Researcher: The target is CRISPR system Cms protein Csm2, with the sequence MIKEEMQAMQTNYHDEKGNIRKELLNQEAEKQANGLIVKRYDRRRQQEVVDDKKSVSSTQLRRFYNEFKGLEKRIRAKDFESVLPLIKMVRSRAFYASNGNKIPRSFKDFLVKNVEAINKKKDFDAFLLHFEAVVGFCYGMGLKK

The starting minibinder is MSPEAEALLRAYVAAFKEDLAGDSAEERERFIEMAVADVASYPSGADPATRERLREILREELQ

This is the structural model for those sequences.
Amino acid sequence: MIKEEMQAMQTNYHDEKGNIRKELLNQEAEKQANGLIVKRYDRRRQQEVVDDKKSVSSTQLRRFYNEFKGLEKRIRAKDFESVLPLIKMVRSRAFYASNGNKIPRSFKDFLVKNVEAINKKKDFDAFLLHFEAVVGFCYGMGLKK
Amino acid sequence: MSPEAEALLRAYVAAFKEDLAGDSAEERERFIEMAVADVASYPSGADPATRERLREILREELQ
């Protein structure tokens, strides 16, 4: 029950009027970024810093985001239906990257949940805005470029 | 599958095949079957002939 409710909340991109939910671009994006970025206390700096070993790396975060942006370009050149299989294939890639310790499980779960929810172009458009906001919050939390 | 769709798929796979470099044949086959299943989760990808063609292309590109 609770697990299903959380997944539904995360993957419901639009409100009852068909607009992109505003929370997706701020509160929920920040909450998601908090799950991707692990902090540790750095005694030398006397502050919390990003734990690079436990957090999603900037390289992998940018790689997947840029890949989705590339797919967006292909949708404009062709159509959503022809690109949808490639979007769905990201699920397999996320599992592979996680099993190979290239990305943390938290980022794999983020990718898989969202890809599973993308079935229409409007879902993909909303996801891109959400992902962009998540990336921004990750850098705001101290993830280095 | 249309020739345009096959070209798009091949270009897309080429962009990430290095992530699978060094994997065993068994690991590559497991990825391929997961990828086919993911594509089959939408109506236009459910056709058995399309799934088999996808499998063929992935095997060719990921050798």
């Amino acid at each position: 029950m609770i697990k299903e409710e959380m997944q539904a909340m995360q993957t419901n991109y639009h409100d009852e009027k068909g607009n992109i939910r505003k929370e997706l671009l701020n509160q929920e994006a920040e909450k998601q970024a908090n799950g991707l970025i692990v902090k540790r206390y750095d005694r030398r700096r006397q502050q919390e810093v990003v734990d690079d070993k436990k957090s999603v790396s900037s390289t992998q975060l940018r790689r997947f985001y840029n890949e989705f942006k590339g797919l967006e370009k292909r949708i404009r050149a062709k159509d959503f239906e022809s690109v949808l299989p490639l979007i769905k294939m990201v699920r397999s890639r996320a599992f592979y990257a996680s099993n190979g310790n290239k990305i943390p499980r938290s980022f794999k779960d983020f990718l898989v949940k969202n890809v599973e929810a993308i079935n229409k172009k409007k879902d993909f458009d909303a996801f891109l805005l959400h992902f962009e906001a998540v990336v921004g919050f990750c850098y705001g939390m101290g993830l280095k470029k | 599958m249309s020739p345009e769709a096959e070209a798009l798929l091949r270009a897309y796979v080429a962009a990430f095949k290095e992530d699978l470099a060094g994997d065993s044949a068994e690991e590559r086959e497991r990825f391929i079957e997961m990828a086919v299943a993911d594509v089959a989760s939408y109506p236009s990808g459910a056709d058995p002939a399309t799934r088999e063609r996808l499998r063929e292309i992935l095997r060719e590109e990921l050798q």

Modeller: Every structure and outcome here comes from prediction, and none reflects a measured affinity.

Researcher: What happens with F31I and S44D in the binder?

Modeller: The pair is predicted to destabilize the complex, so the starting design remains the current lead. F31, on binder helix 2, lies against target S92, R93 and Y96, while loop residue S44 grazes target E81. The variant has no reliable placement, but isoleucine may cover the F31 patch less well than a flat ring.

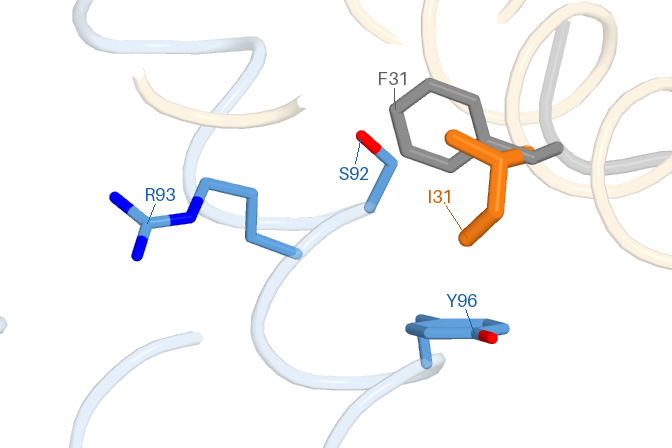
F31I beside target S92, R93 and Y96, with the old side chain gray, the new one orange and target residues blue. Dashes in these pictures mark polar contacts in a single prediction; the text follows the consensus of the predictions, so the two can differ.

Researcher: What about L9Y with V39A?

Modeller: This variant is predicted to stabilize the complex and becomes the current lead. On helix 1, L9 only brushes target L86 and M89, whereas tyrosine rests on target P85 and L86 and hydrogen bonds to the S82 backbone. On helix 2, A39 keeps valine's contact with target P85 and adds M89. Longer reach at one position and less bulk at the other may improve the fit.

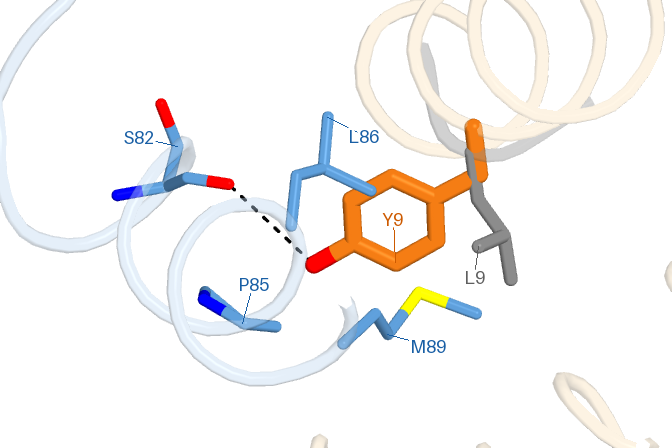
L9Y with target S82, P85, L86 and M89.

Researcher: And Y12Q with F31R?

Modeller: They are predicted to destabilize it strongly. Y12, on helix 1, contacts target L71, L86 and M89 and hydrogen bonds to the L86 backbone. The new contacts are uncertain, but exchanging both aromatic rings for polar side chains probably sacrifices hydrophobic packing.

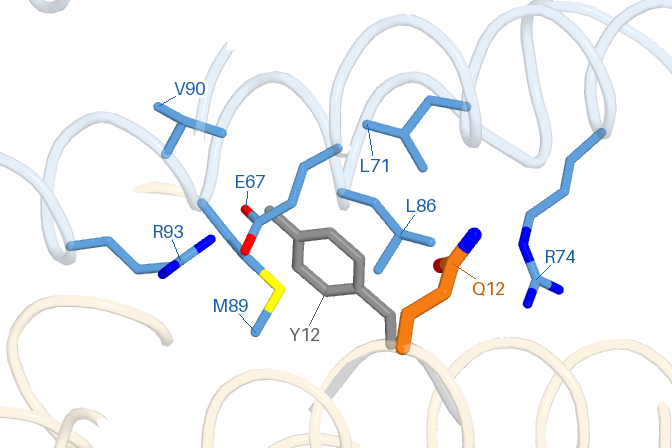
Y12Q, laid onto the earlier design's pose, near target L71, L86 and M89.

Researcher: How do D19F and E27W fare?

Modeller: A large destabilization is predicted. D19, on helix 1, forms salt bridges with target R63 and R93, while E27, on helix 2, skims target Y96. No dependable arrangement emerges, though phenylalanine cannot supply the negative charge that suits those arginines.

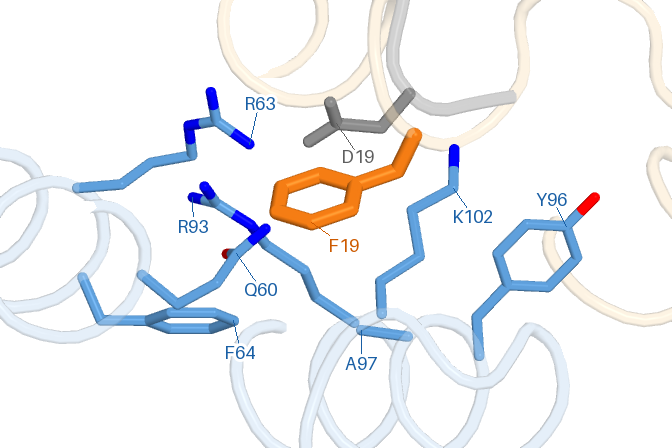
D19F among target R63, R93, Y96 and K102.

Researcher: What do F31H and D38W do?

Modeller: They are predicted to destabilize the complex greatly, leaving the binder's position unclear. D38, on helix 2, makes a salt bridge with target R91 and a hydrogen bond to the S92 backbone. Tryptophan removes that charge and adds bulk, while histidine offers a smaller, more polar ring than F31. Either could be responsible.

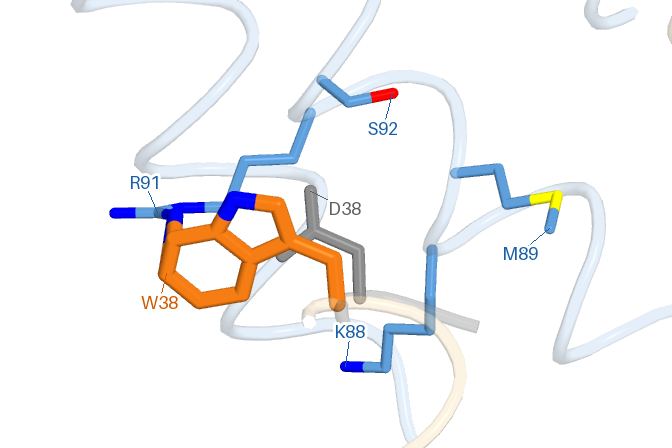
D38W with target K88, M89, R91 and S92.

Researcher: Suppose the replacements are L8F and D38N.

Modeller: The prediction is strong destabilization, with no trustworthy geometry. L8, on helix 1, nestles against target R74 and L86, where a rigid ring might fit poorly. Asparagine preserves the size of D38 but cannot form its salt bridge to target R91.

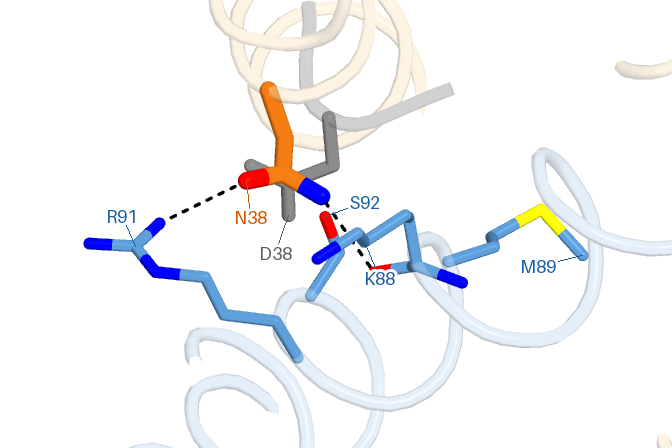
D38N beside target K88, M89, R91 and S92.

Researcher: What follows from F16R and L58V?

Modeller: Together they are predicted to destabilize it severely. F16, on helix 1, leans on target R93, and L58, on helix 3, just reaches target M89. The variant cannot be placed with confidence, but an arginine facing another arginine may be repelled.

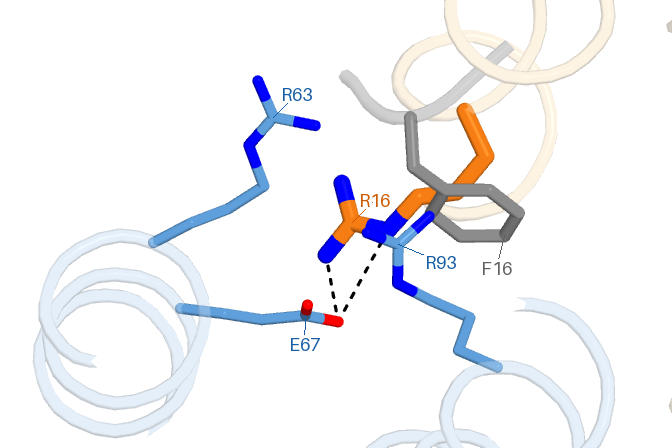
F16R near target R63, E67 and R93.

Researcher: And E27L with A35I?

Modeller: That pair is predicted to destabilize the complex. On helix 2, I35 turns alanine's faint contacts into packing on target M89 and a backbone hydrogen bond to S92, while L27 has no lasting target contact. Elsewhere, binder Y9 loses its bond to target S82, and binder D23 and A39 leave target Y96 and M89, respectively. Added bulk may shift the surrounding interface.

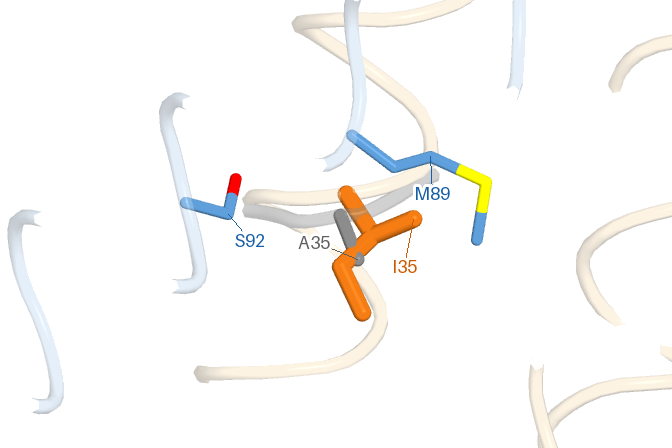
A35I with target M89 and S92.

Researcher: What is the result of Y12F with S41K?

Modeller: Destabilization is predicted. Phenylalanine lacks the hydroxyl that Y12 offers the target L86 backbone. S41, on helix 2, lightly touches target K88, so lysine there could bring like charges together. Without a credible structure, the cause stays open.

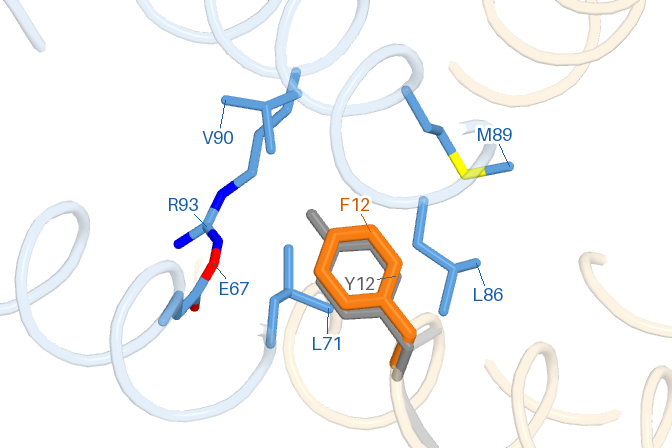
Y12F near target L71, L86, M89 and V90.

Researcher: What about D38Q with A39S?

Modeller: This variant is predicted to destabilize the complex. Glutamine cannot reproduce the salt bridge from D38 to target R91, and serine adds polarity where A39 meets target P85 and M89. The placement is uncertain, so either could matter.

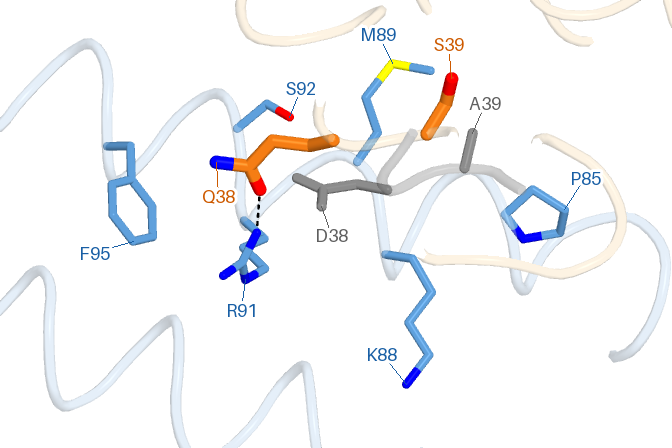
D38Q and A39S near target P85, M89, R91 and S92.

Researcher: And Y12F with Y42E?

Modeller: This combination is predicted to stabilize the complex greatly, and both replacements join the current lead. F12 keeps target L71 and L86, trades M89 for V90 and gives up the hydrogen bond. Loop residue E42 lies against target L84, P85 and K88, as tyrosine does. Binder D38 gains target K88, and binder S44 bonds to the target E81 backbone. Binder Y9 moves from target S82 and P85 to M89, and binder A39 also leaves P85.

Since Y12F fares differently alongside S41K, its partner seems to make the difference. An acid near target K88 may be electrostatically favorable, although no salt bridge is modelled there.

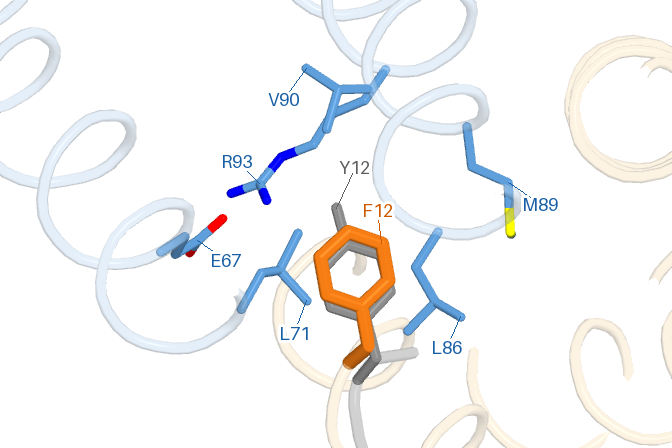
Y12F among target L71, L86, M89 and V90.

Researcher: What about A39E and L54F?

Modeller: They are predicted to destabilize it sharply. Binder A39 and helix 3 residue L54 both touch target M89. The new arrangement is unresolved, but a charge and a larger ring probably suit this hydrophobic spot poorly.

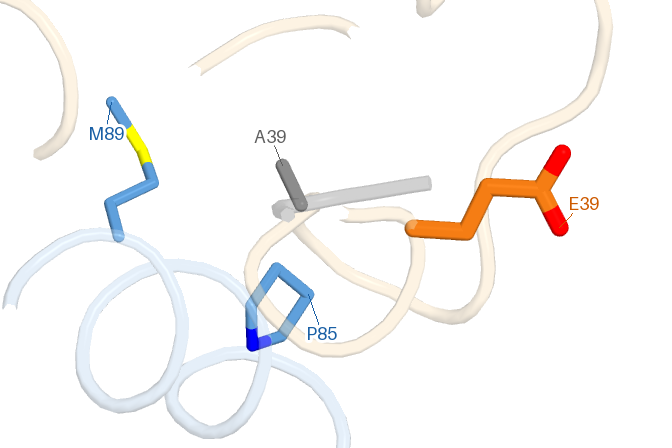
A39E, laid onto the earlier design's pose, with target P85 and M89.

Researcher: How do F16W and A39I compare?

Modeller: Strong destabilization is predicted. W16 keeps target R93 and adds M89 and a hydrogen bond to E67, while I39 stays on target M89. Despite further gains, binder D38, S44 and L54 lose their contacts with target K88, E81 and M89, respectively. The larger side chains may push their neighbors away.

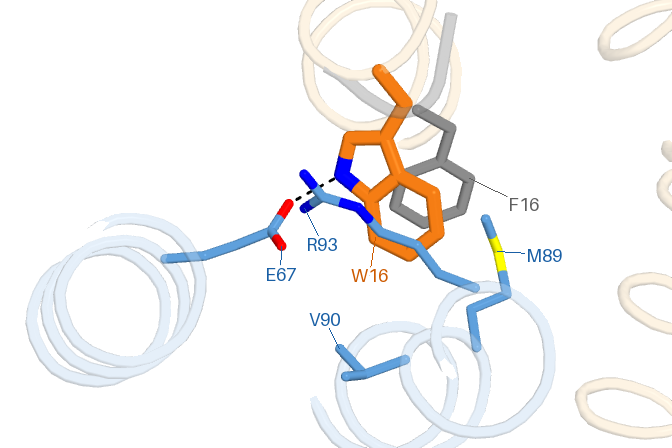
F16W with target E67, M89, V90 and R93.

Researcher: And Y9F with F12L?

Modeller: These are predicted to destabilize the complex substantially. F9 retains target L86 and M89, and L12 keeps target L71 and L86 while exchanging V90 for E67. Binder A39 regains target P85, but binder D38 and L54 lose target K88 and M89. Such modest shifts do not readily explain so large an effect.

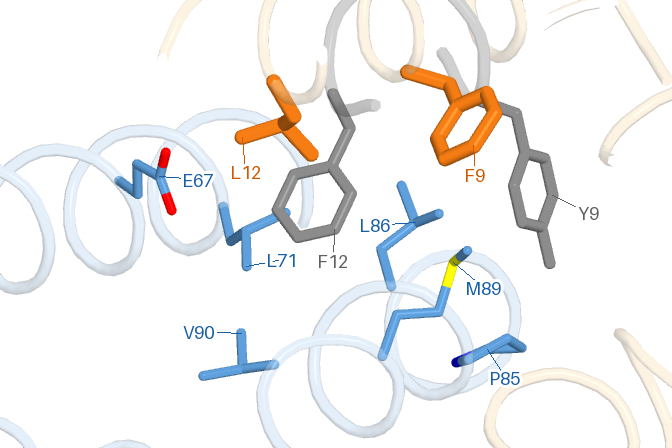
F12L and Y9F near target E67, L71, L86 and M89.

Researcher: What comes of F31E and E42P?

Modeller: The predicted effect is heavily destabilizing. E31 stays on target Y96 and gains a backbone hydrogen bond there, but loses S92. P42 only grazes target K88 and N119, although binder P43 picks up target L84 and N119. Binder Y9, D38 and S44 also lose contacts, so proline may be reshaping the loop.

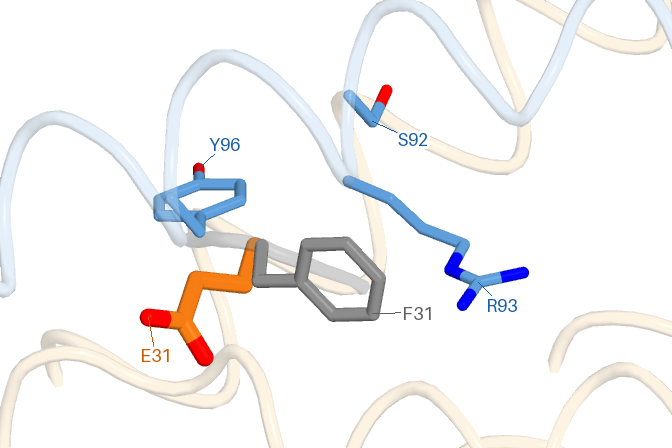
F31E beside target S92, R93 and Y96.

Researcher: What about L8E and L58D?

Modeller: They are predicted to destabilize it greatly, with no settled placement. In the current lead, L8 contacts target R74 and L86, and L58 contacts target M89. Losing hydrophobic packing probably outweighs any attraction between glutamate and that arginine.

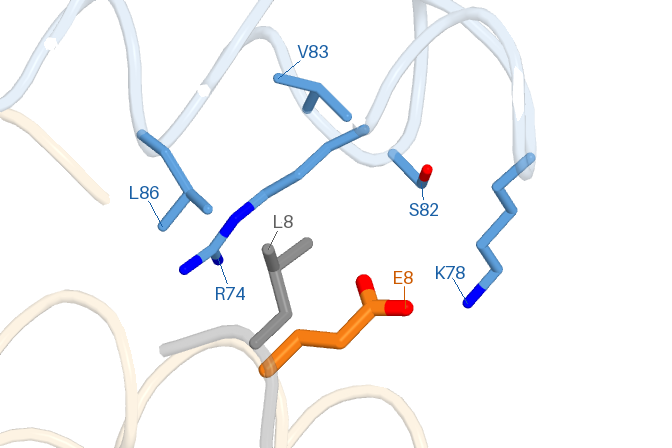
L8E near target R74, K78 and L86.

Researcher: And R30V with F31W?

Modeller: A large destabilization is predicted. Binder position 30, on helix 2, has no persistent target contact with either side chain. W31 keeps target Y96 but loses S92, suggesting that phenylalanine fits better, though R30V could also affect the binder's own helix.

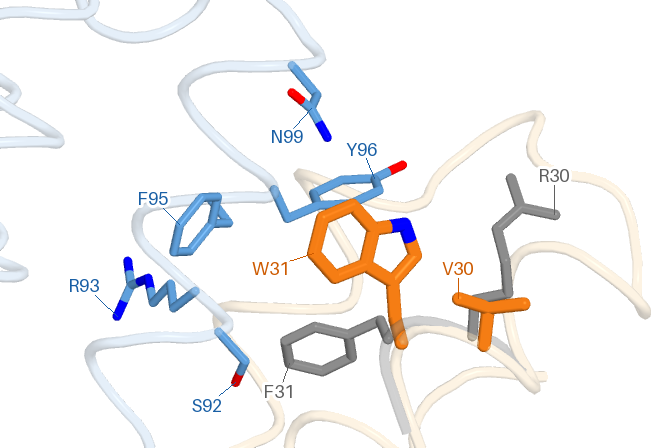
F31W and R30V with target S92, R93, F95 and Y96.

Researcher: How do M34Y and D38K fare?

Modeller: This variant is predicted to destabilize the complex severely. M34, on helix 2, rests against target S92 and F95, while D38 pairs with target R91 and hydrogen bonds to S92. The new contacts are unknown, but lysine would probably be repelled by target K88 and R91.

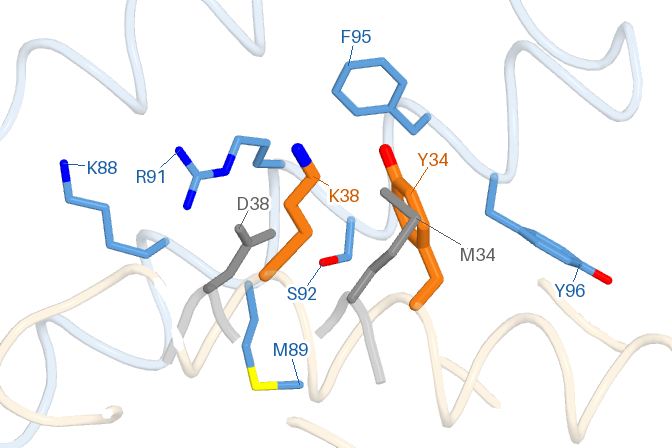
D38K and M34Y near target K88, R91, S92 and F95.

Researcher: What about L8M with S44A?

Modeller: They are predicted to stabilize it greatly, and both enter the current lead. M8 keeps leucine's contacts with target R74 and L86. A44 gives up serine's bond to the target E81 backbone and settles against P85. Methionine's flexibility or alanine's nonpolar contact could help, but their effects cannot be separated.

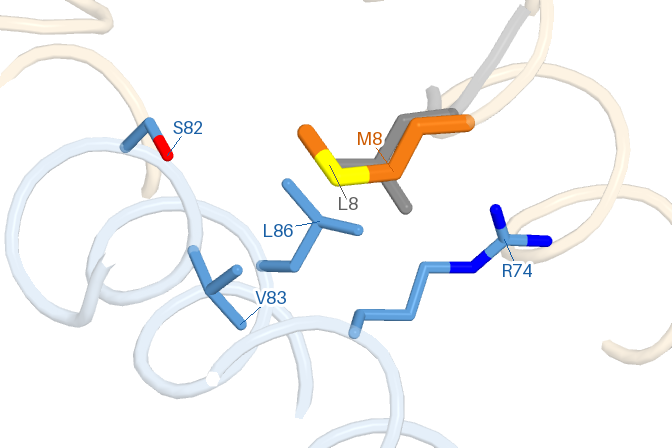
L8M with target R74, S82, V83 and L86.

Researcher: Which design is best overall?

Modeller: It carries L8M, L9Y, Y12F, V39A, Y42E and S44A, and is predicted to stabilize the complex greatly relative to the start, with a confidently modelled interface. Its sequence is MSPEAEAMYRAFVAAFKEDLAGDSAEERERFIEMAVADAASEPAGADPATRERLREILREELQ

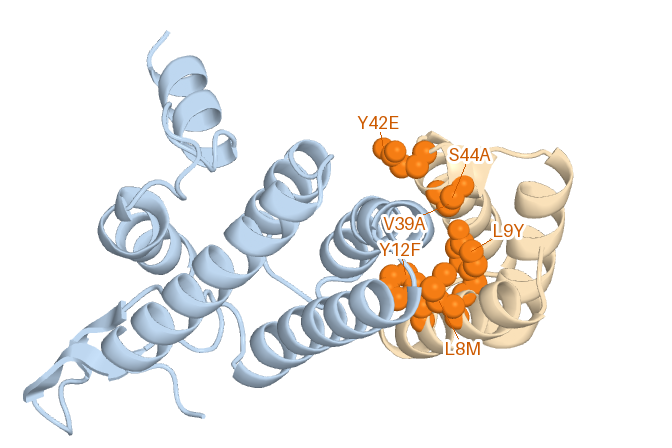
The final complex, with the target pale blue, the binder pale orange and side chains that differ from the start as orange spheres.

Researcher: What does this target want from a binder?

Modeller: The predictions favor hydrophobic cover for target L71, L86 and M89 from binder M8, Y9, F12 and F16, supported by L54 and L58. They favor phenylalanine at binder 31 against target S92 and Y96, and small alanines at binder 39 and 44 against target P85. Acids complement the basic residues: binder D19 for target R63 and R93, binder D38 for target R91, and binder E42 near target K88.

Because replacements come in pairs, individual preferences are inferred. Still, the predictions favor avoiding loss of charge at binder 19 or 38, replacement of F31, extra bulk around target M89, and charged side chains at hydrophobic contacts.